The target is a response regulator transcription factor from Cyclobacterium, possibly a single domain of it.

Target sequence: MKSGYRLFAIDDEPSVLLIIQHYFKEKFDVKVFSKPADAIAVMHEGNLPDIIICDLNMPDINGSEFVEFIRSSGFFAEIPLIVLSATESSEKKIDILNLGADDFMVKPFNPKELEARINSILRRSGKLAMESING

Starting binder sequence: SILERVARGEELSAAEIKQGFKELVELMRRGSESPEAIARREEILRRLLEQYLRWMDRAPPDESDGPFLELQ

Folding the sequences together gives this model.
């Protein structure tokens, strides 16, 4: 059963967006964005996600800048946020987590693992009190 | 093409899965909006994702090349 929660995925790599959108389409209300600015515009219209999946290395606004923006925003500050990255640099991981990301995953990623991390975060935030992990 | 091979059910290598996604993105960018074209792209996407998932289930997390580990 679809959870009714909204997932935003932001990545300048269209293949990543296709994977996330297709894998999660029966589980979440999924919206995908190639640019952080477009996601921010939707959020300002009042369409807030329950969780954001954001790429680290984007050409205009990188993931670090995006995390910092979200965490410094009054209305957006508590939205759960997972960063995806092609690099495993411990320094980058530490920086992103210190900026306020809830988790960090390395590409290529297993969507089943991403789903488990999403559900864990949503349970801890009090949004998932039910069995949302189904299979 | 790789997309035709996927549609036939052929098993792809990791590099071919990556190329398949790139080809599919380009096909979607050309923007045919007919219901038939949309359905065809969605079936190809479903099959391509199935192969990607099998690849990810097989490989433990490591430093090895995967379908999308090409960036510096």
């Amino acid at each position: 059963m679809k959870s009714g929660y909204r997932l935003f995925a932001i990545d300048d790599e269209p293949s990543v967006l296709l994977i996330i959108q297709h894998y999660f389409k029966e589980k979440f209300d999924v919206k995908v964005f190639s640019k952080p600015a477009d996601a921010i515009a939707v959020m300002h219209e009042g369409n807030l996600p329950d969780i954001i999946i954001c790429d680290l290395n984007m050409p205009d606004i990188n993931g670090s800048e995006f995390v910092e923006f979200i965490r410094s925003s009054g209305f957006f500050a508590e939205i759960p946020l997972i960063v995806l990255s092609a690099t495993e640099s411990s320094e980058k991981k530490i920086d992103i987590l210190n900026l306020g990301a809830d988790d960090f995953m390395v590409k290529p990623f297993n969507p089943k693992e991403l789903e488990a991390r999403i559900n864990s975060i949503l349970r801890r935030s009090g949004k998932l009190a039910m069995e949302s992990i189904n299979g | 093409s790789i997309l035709e091979r996927v549609a036939r059910g052929e098993e792809l290598s990791a590099a071919e899965i990556k190329q398949g996604f790139k080809e599919l993105v380009e096909l979607m960018r050309r923007g045919s909006e007919s219901p038939e074209a949309i359905a065809r792209r969605e079936e190809i996407l479903r099959r391509l994702l199935e192969q990607y998932l099998r690849w990810m289930d097989r490989a433990p997390p490591d430093e090895s090349d995967g379908p999308f580990l090409e960036l510096q």

All structures and effects on binding described here came from computational prediction, with no laboratory measurement.

## M56->F

With M56->F, the binder was predicted to bind more avidly than the starting design, and this variant became the incumbent. On the binder's third helix, both side chains lay against the target's P108, F109 and N110 loop. Since the partners were unchanged, the gain may have come from fit, with a flat, rigid ring covering the loop better than flexible methionine.

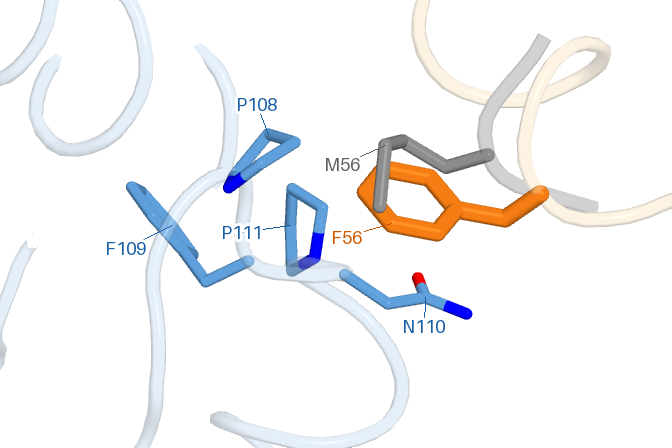
M56->F beside target P108, F109, N110 and P111, with the old side chain gray, the new one orange and target residues blue. Each close-up shows one of several predicted models, with close polar atoms joined by dashes; the discussion ignores those that don't recur across predictions.

## F21->A

Predicted binding by the F21->A variant trailed far behind that of the incumbent. From the binder's second helix, F21 had reached the target's S15 and I19, whereas the alanine variant could not be placed reliably. A methyl group presumably left too much of that space unfilled.

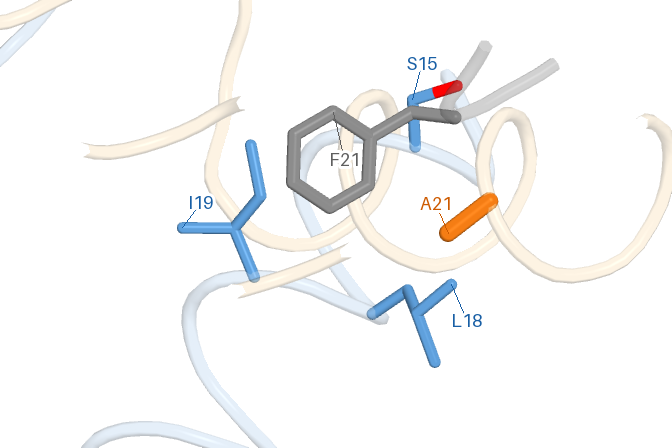
F21->A laid onto the earlier pose, near target S15, L18 and I19.

## E23->D

The modeled complex suggested that E23->D tightened binding, and the edit joined F56 in the incumbent. Neither acid at this second-helix position made steady contact with the target, so the contacts do not explain the gain.

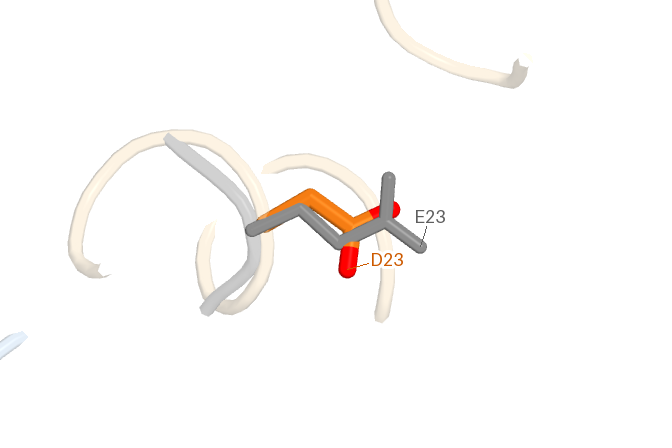
E23->D, with no target residue close enough to draw.

## V25->F

Judged against the incumbent, the V25->F variant's predicted hold was looser. On the second helix, valine had touched the target's P14, and phenylalanine reached L18 as well. Binder F21 gained target S15 and L18, and binder F68 gained S15, but binder L24 and L45 lost L18, and L53 lost target Y23. The ring apparently won its extra reach by unsettling useful packing elsewhere.

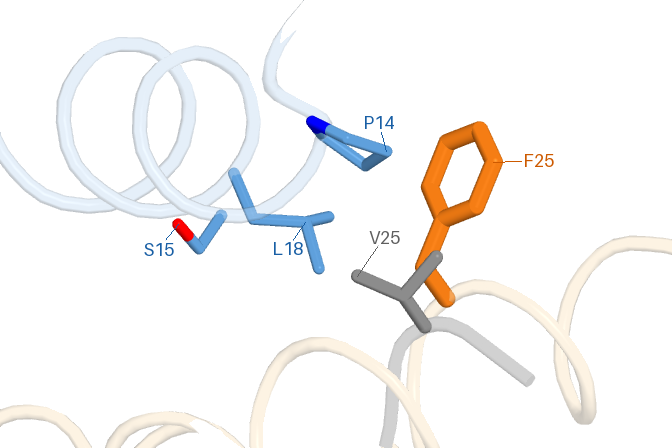
V25->F beside target P14, S15 and L18.

## Q72->V

Put simply, Q72->V left the binder predicted to stick about as tightly as before, and it was not kept. Neither glutamine nor valine at the end of the binder's chain steadily engaged the target, consistent with a position outside the interface.

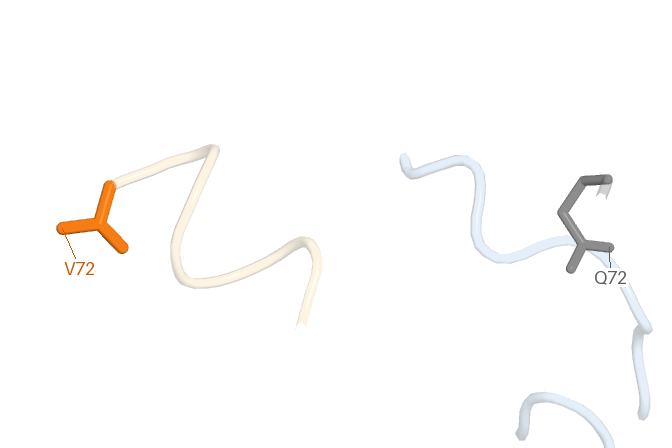
Q72->V, with the old binder laid onto the new pose and no target residue close enough to draw.

## L53->F

Under L53->F, the modeled interface became much weaker. Both residues met the target's Y23 and P111 from the third helix, but binder L49, a turn away, traded target Y23 for I19. The ring may have been too bulky for a space that leucine already filled.

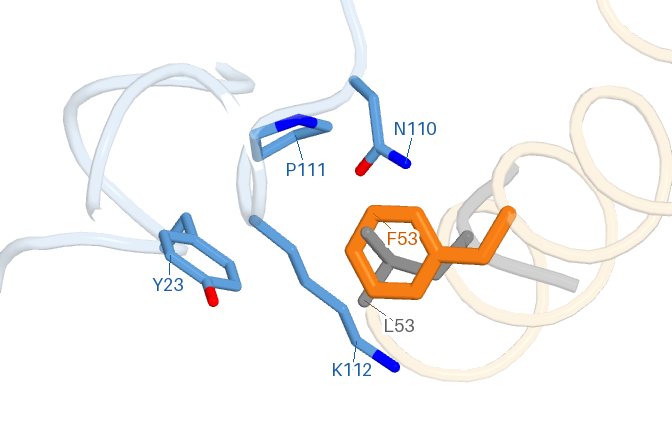
L53->F among target Y23, N110, P111 and K112.

## Y52->I

With Y52->I, the binder was expected to bind far less avidly. Y52, on the third helix, had nestled against the target's I19 and P111 and hydrogen-bonded to the backbone of F109. Isoleucine yielded no dependable binding arrangement, plausibly because it has neither tyrosine's reach nor its hydroxyl.

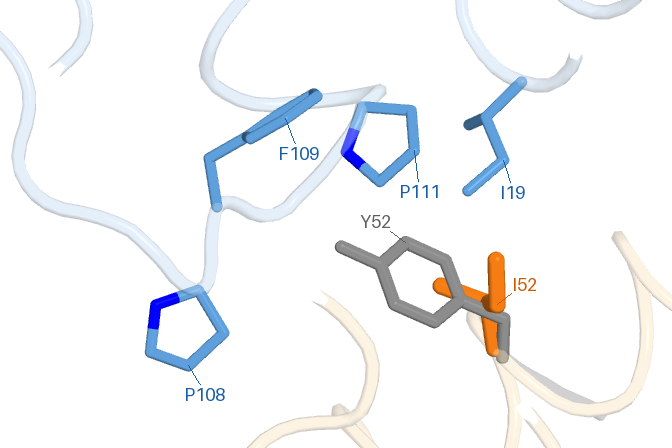
Y52->I near target I19, P108, F109 and P111.

## F56->E

Computed binding by the F56->E variant fell far short of the incumbent's. The binder's ring had covered the target loop from P108 to N110, and with glutamate the complex could not be modeled with confidence. Burying a charge against this partly nonpolar surface would likely cost hydration for little return.

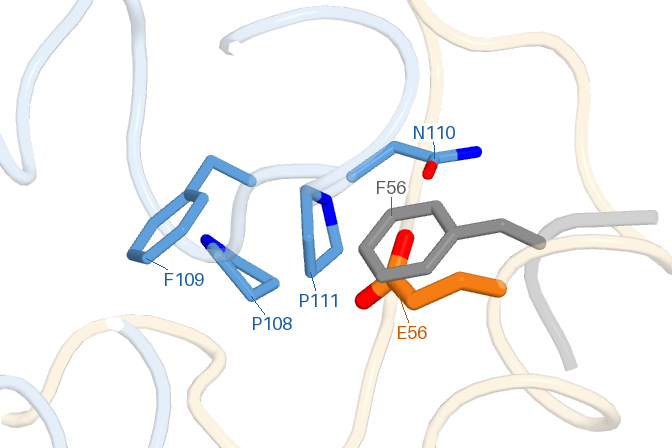
F56->E beside target P108, F109, N110 and P111.

## Y52->L

The modeled complex suggested that Y52->L loosened binding, though less severely than isoleucine had. Leucine preserved the contacts with target I19 and P111 but could not form the hydrogen bond to F109, pointing to a real contribution from that bond. Isoleucine, branched closer to the backbone, may also have fitted the site less well.

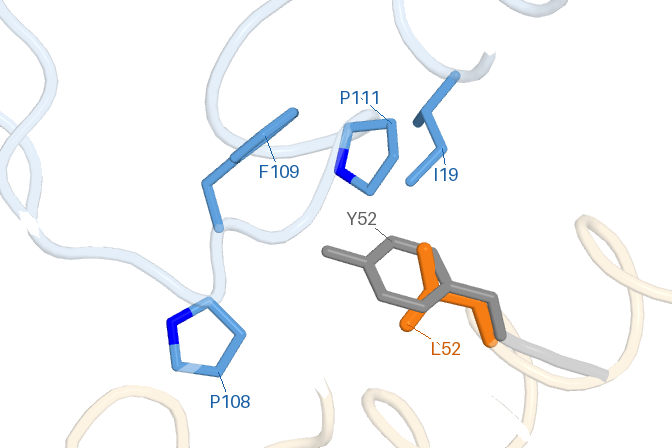
Y52->L near target I19, P108, F109 and P111.

## L24->K

Next to the incumbent, the L24->K variant had a far looser predicted hold. Binder L24, on the second helix, had rested against the target's L18, and with lysine no reliable placement emerged. Introducing a charge probably spoiled this hydrophobic pairing.

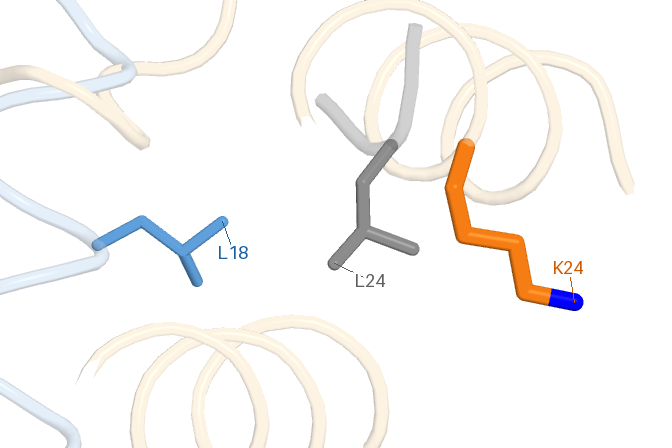
L24->K laid onto the earlier pose, beside target L18.

## Y52->W

In short, Y52->W was predicted to make the binder stick much less tightly. Tryptophan kept the hydrogen bond to the target's F109 backbone and the contact with P111, but touched P108 instead of I19. The bond alone was evidently insufficient: of the residues tried here, only tyrosine made it while also lying against I19.

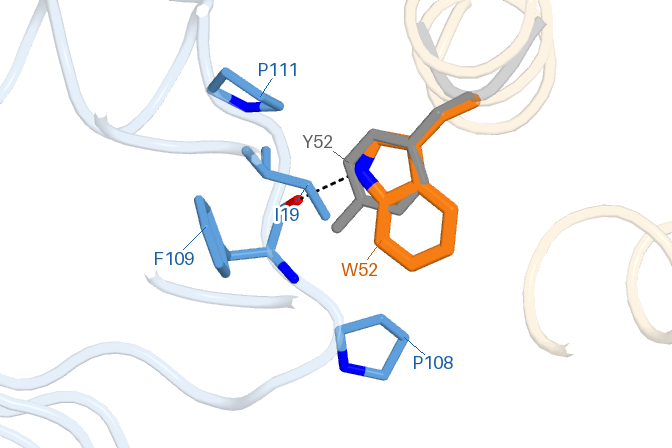
Y52->W near target I19, P108, F109 and P111.

## F68->I

Under F68->I, the computed interface was about as strong as before, and the incumbent stood. F68, on the binder's fourth helix, had touched the target's P108, while isoleucine made no lasting contact. That interaction therefore seemed dispensable.

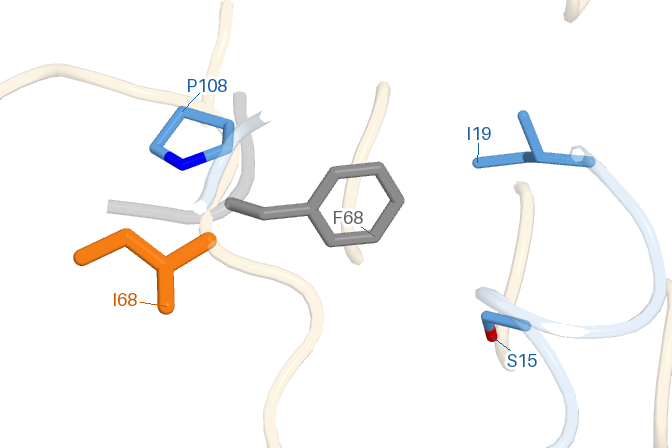
F68->I near target S15, I19 and P108.

## F56->G

With F56->G, the binder was predicted to bind far less avidly. Glycine left no side chain to cover the target's P108, F109 and N110, and the binder's position became uncertain. Its flexibility may also have destabilized the third helix.

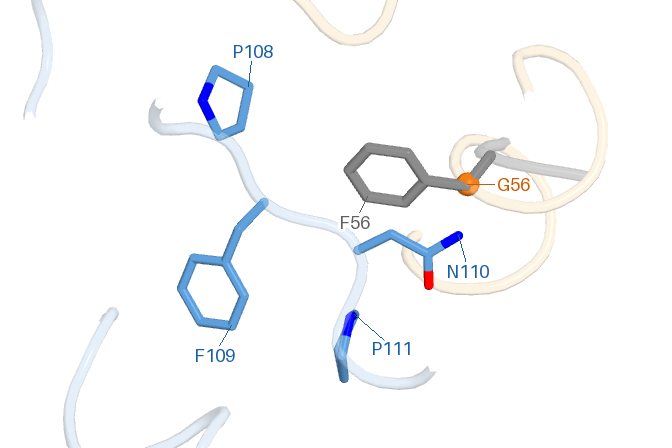
F56->G beside target P108, F109, N110 and P111.

## D57->L

Predicted binding by the D57->L variant lagged well behind the incumbent's. Binder D57, on the third helix, had formed a salt bridge with the target's K112, whereas leucine found no steady partner. The size of the loss suggested that this charge pair was an important anchor.

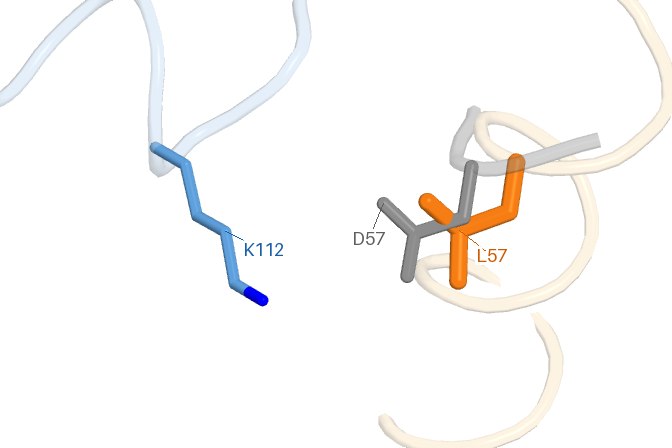
D57->L beside target K112.

## F56->L

The modeled complex indicated that F56->L greatly loosened binding. Leucine retained target N110 but no longer reached P108 or F109. Binder F21 and V25 picked up target S15 and L18, respectively, while binder L49 and L53 lost Y23, and Y52 lost P111. Hydrophobicity alone seemed inadequate here, since methionine and phenylalanine had both spanned the loop and leucine did not.

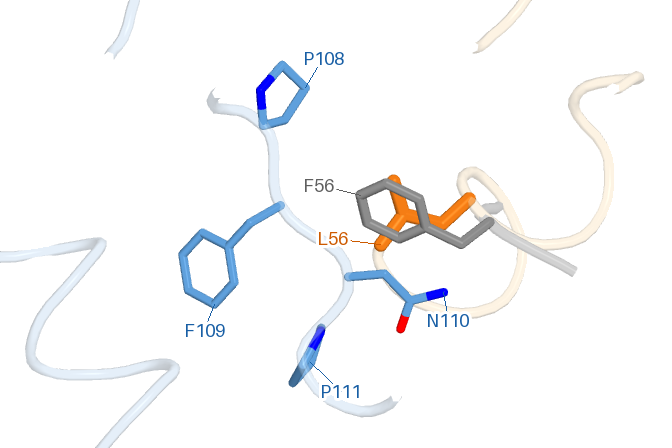
F56->L beside target P108, F109, N110 and P111.

## L45->F

Judged against the incumbent, the L45->F variant's computed grip was much looser. From the third helix, leucine had contacted the target's L18 and H22. Phenylalanine added I19, but binder L49 lost both H22 and Y23, suggesting that the ring crowded its neighbor off the target helix.

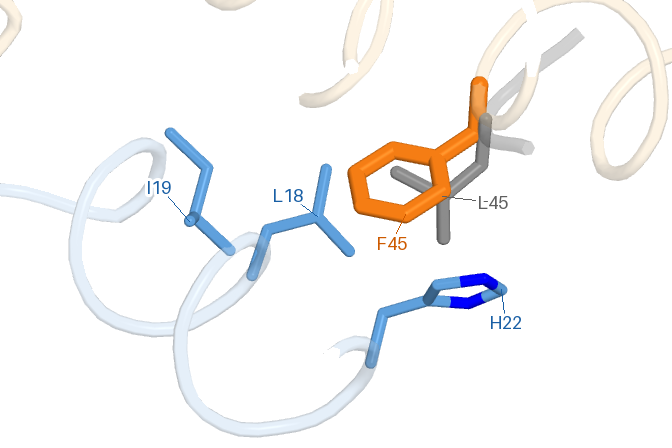
L45->F beside target L18, I19 and H22.

## L45->N

Put simply, L45->N was expected to make the binder stick far less tightly. Asparagine stayed against the target's H22 and hydrogen-bonded to it, but gave up L18. Binder F21 gained L18 and F56 gained target P111, without making up the loss. Together with the phenylalanine result, this implied a need for a nonpolar side chain of roughly leucine's size.

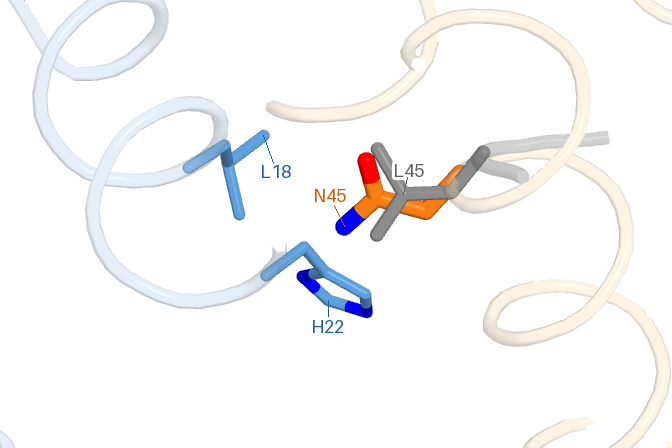
L45->N beside target L18 and H22.

## L49->M

Under L49->M, the predicted interface became stronger, and this variant took over as the incumbent. Leucine had met the target's H22 and Y23 from the third helix, and methionine kept both while also reaching I19. Its longer, unbranched chain could presumably follow the surface without crowding its neighbors.

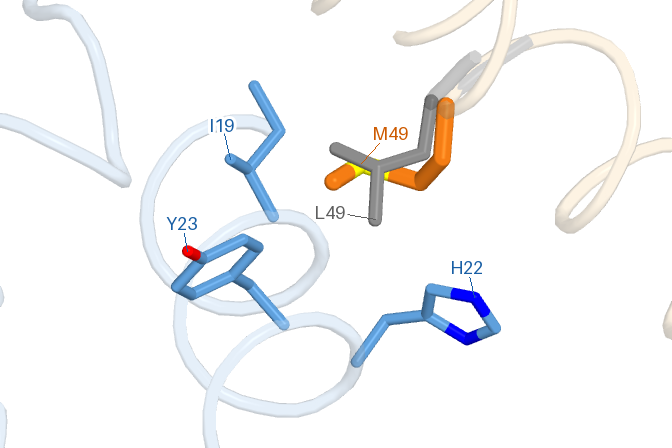
L49->M beside target I19, H22 and Y23.

## What this target wants

The best design overall carried M56->F, E23->D and L49->M. It formed a confidently modeled interface and was predicted to bind far better than the starting design.

Final binder sequence: SILERVARGEELSAAEIKQGFKDLVELMRRGSESPEAIARREEILRRLMEQYLRWFDRAPPDESDGPFLELQ

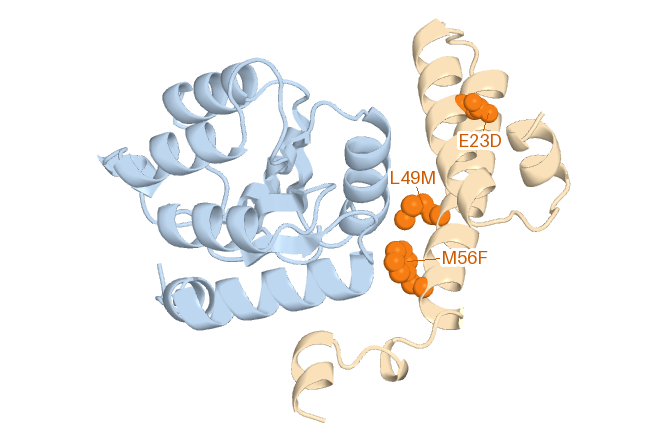
The whole final complex, with the target pale blue, the binder pale orange and side chains that differ from the start as orange spheres.

The predictions favored closely fitted nonpolar side chains along the target's helical face from P14 to Y23. The binder's second helix supplied a large ring, F21, against I19, with L24 and M28 against L18 and the small V25 against P14, though M28 was never varied. On the third helix, leucine was preferred at positions 45 and 53, and the longer methionine at 49.

Around the target's P108 to K112 stretch, the predictions favored tyrosine at binder position 52, combining packing with a hydrogen bond to the F109 backbone. They also favored phenylalanine at 56, covering P108 through P111, and an acidic D57 to pair with K112. Aspartate was preferred to glutamate at binder position 23 for reasons the contacts did not reveal, while the edits at 68 and 72 mattered little.

The changes to avoid, by these predictions, were extra bulk at binder positions 25, 45, 52 and 53, smaller side chains at 21, 52 and 56, charged or polar replacements at 24, 45 and 56, and loss of the acid at 57. A new contact or hydrogen bond generally did not pay when it cost existing packing.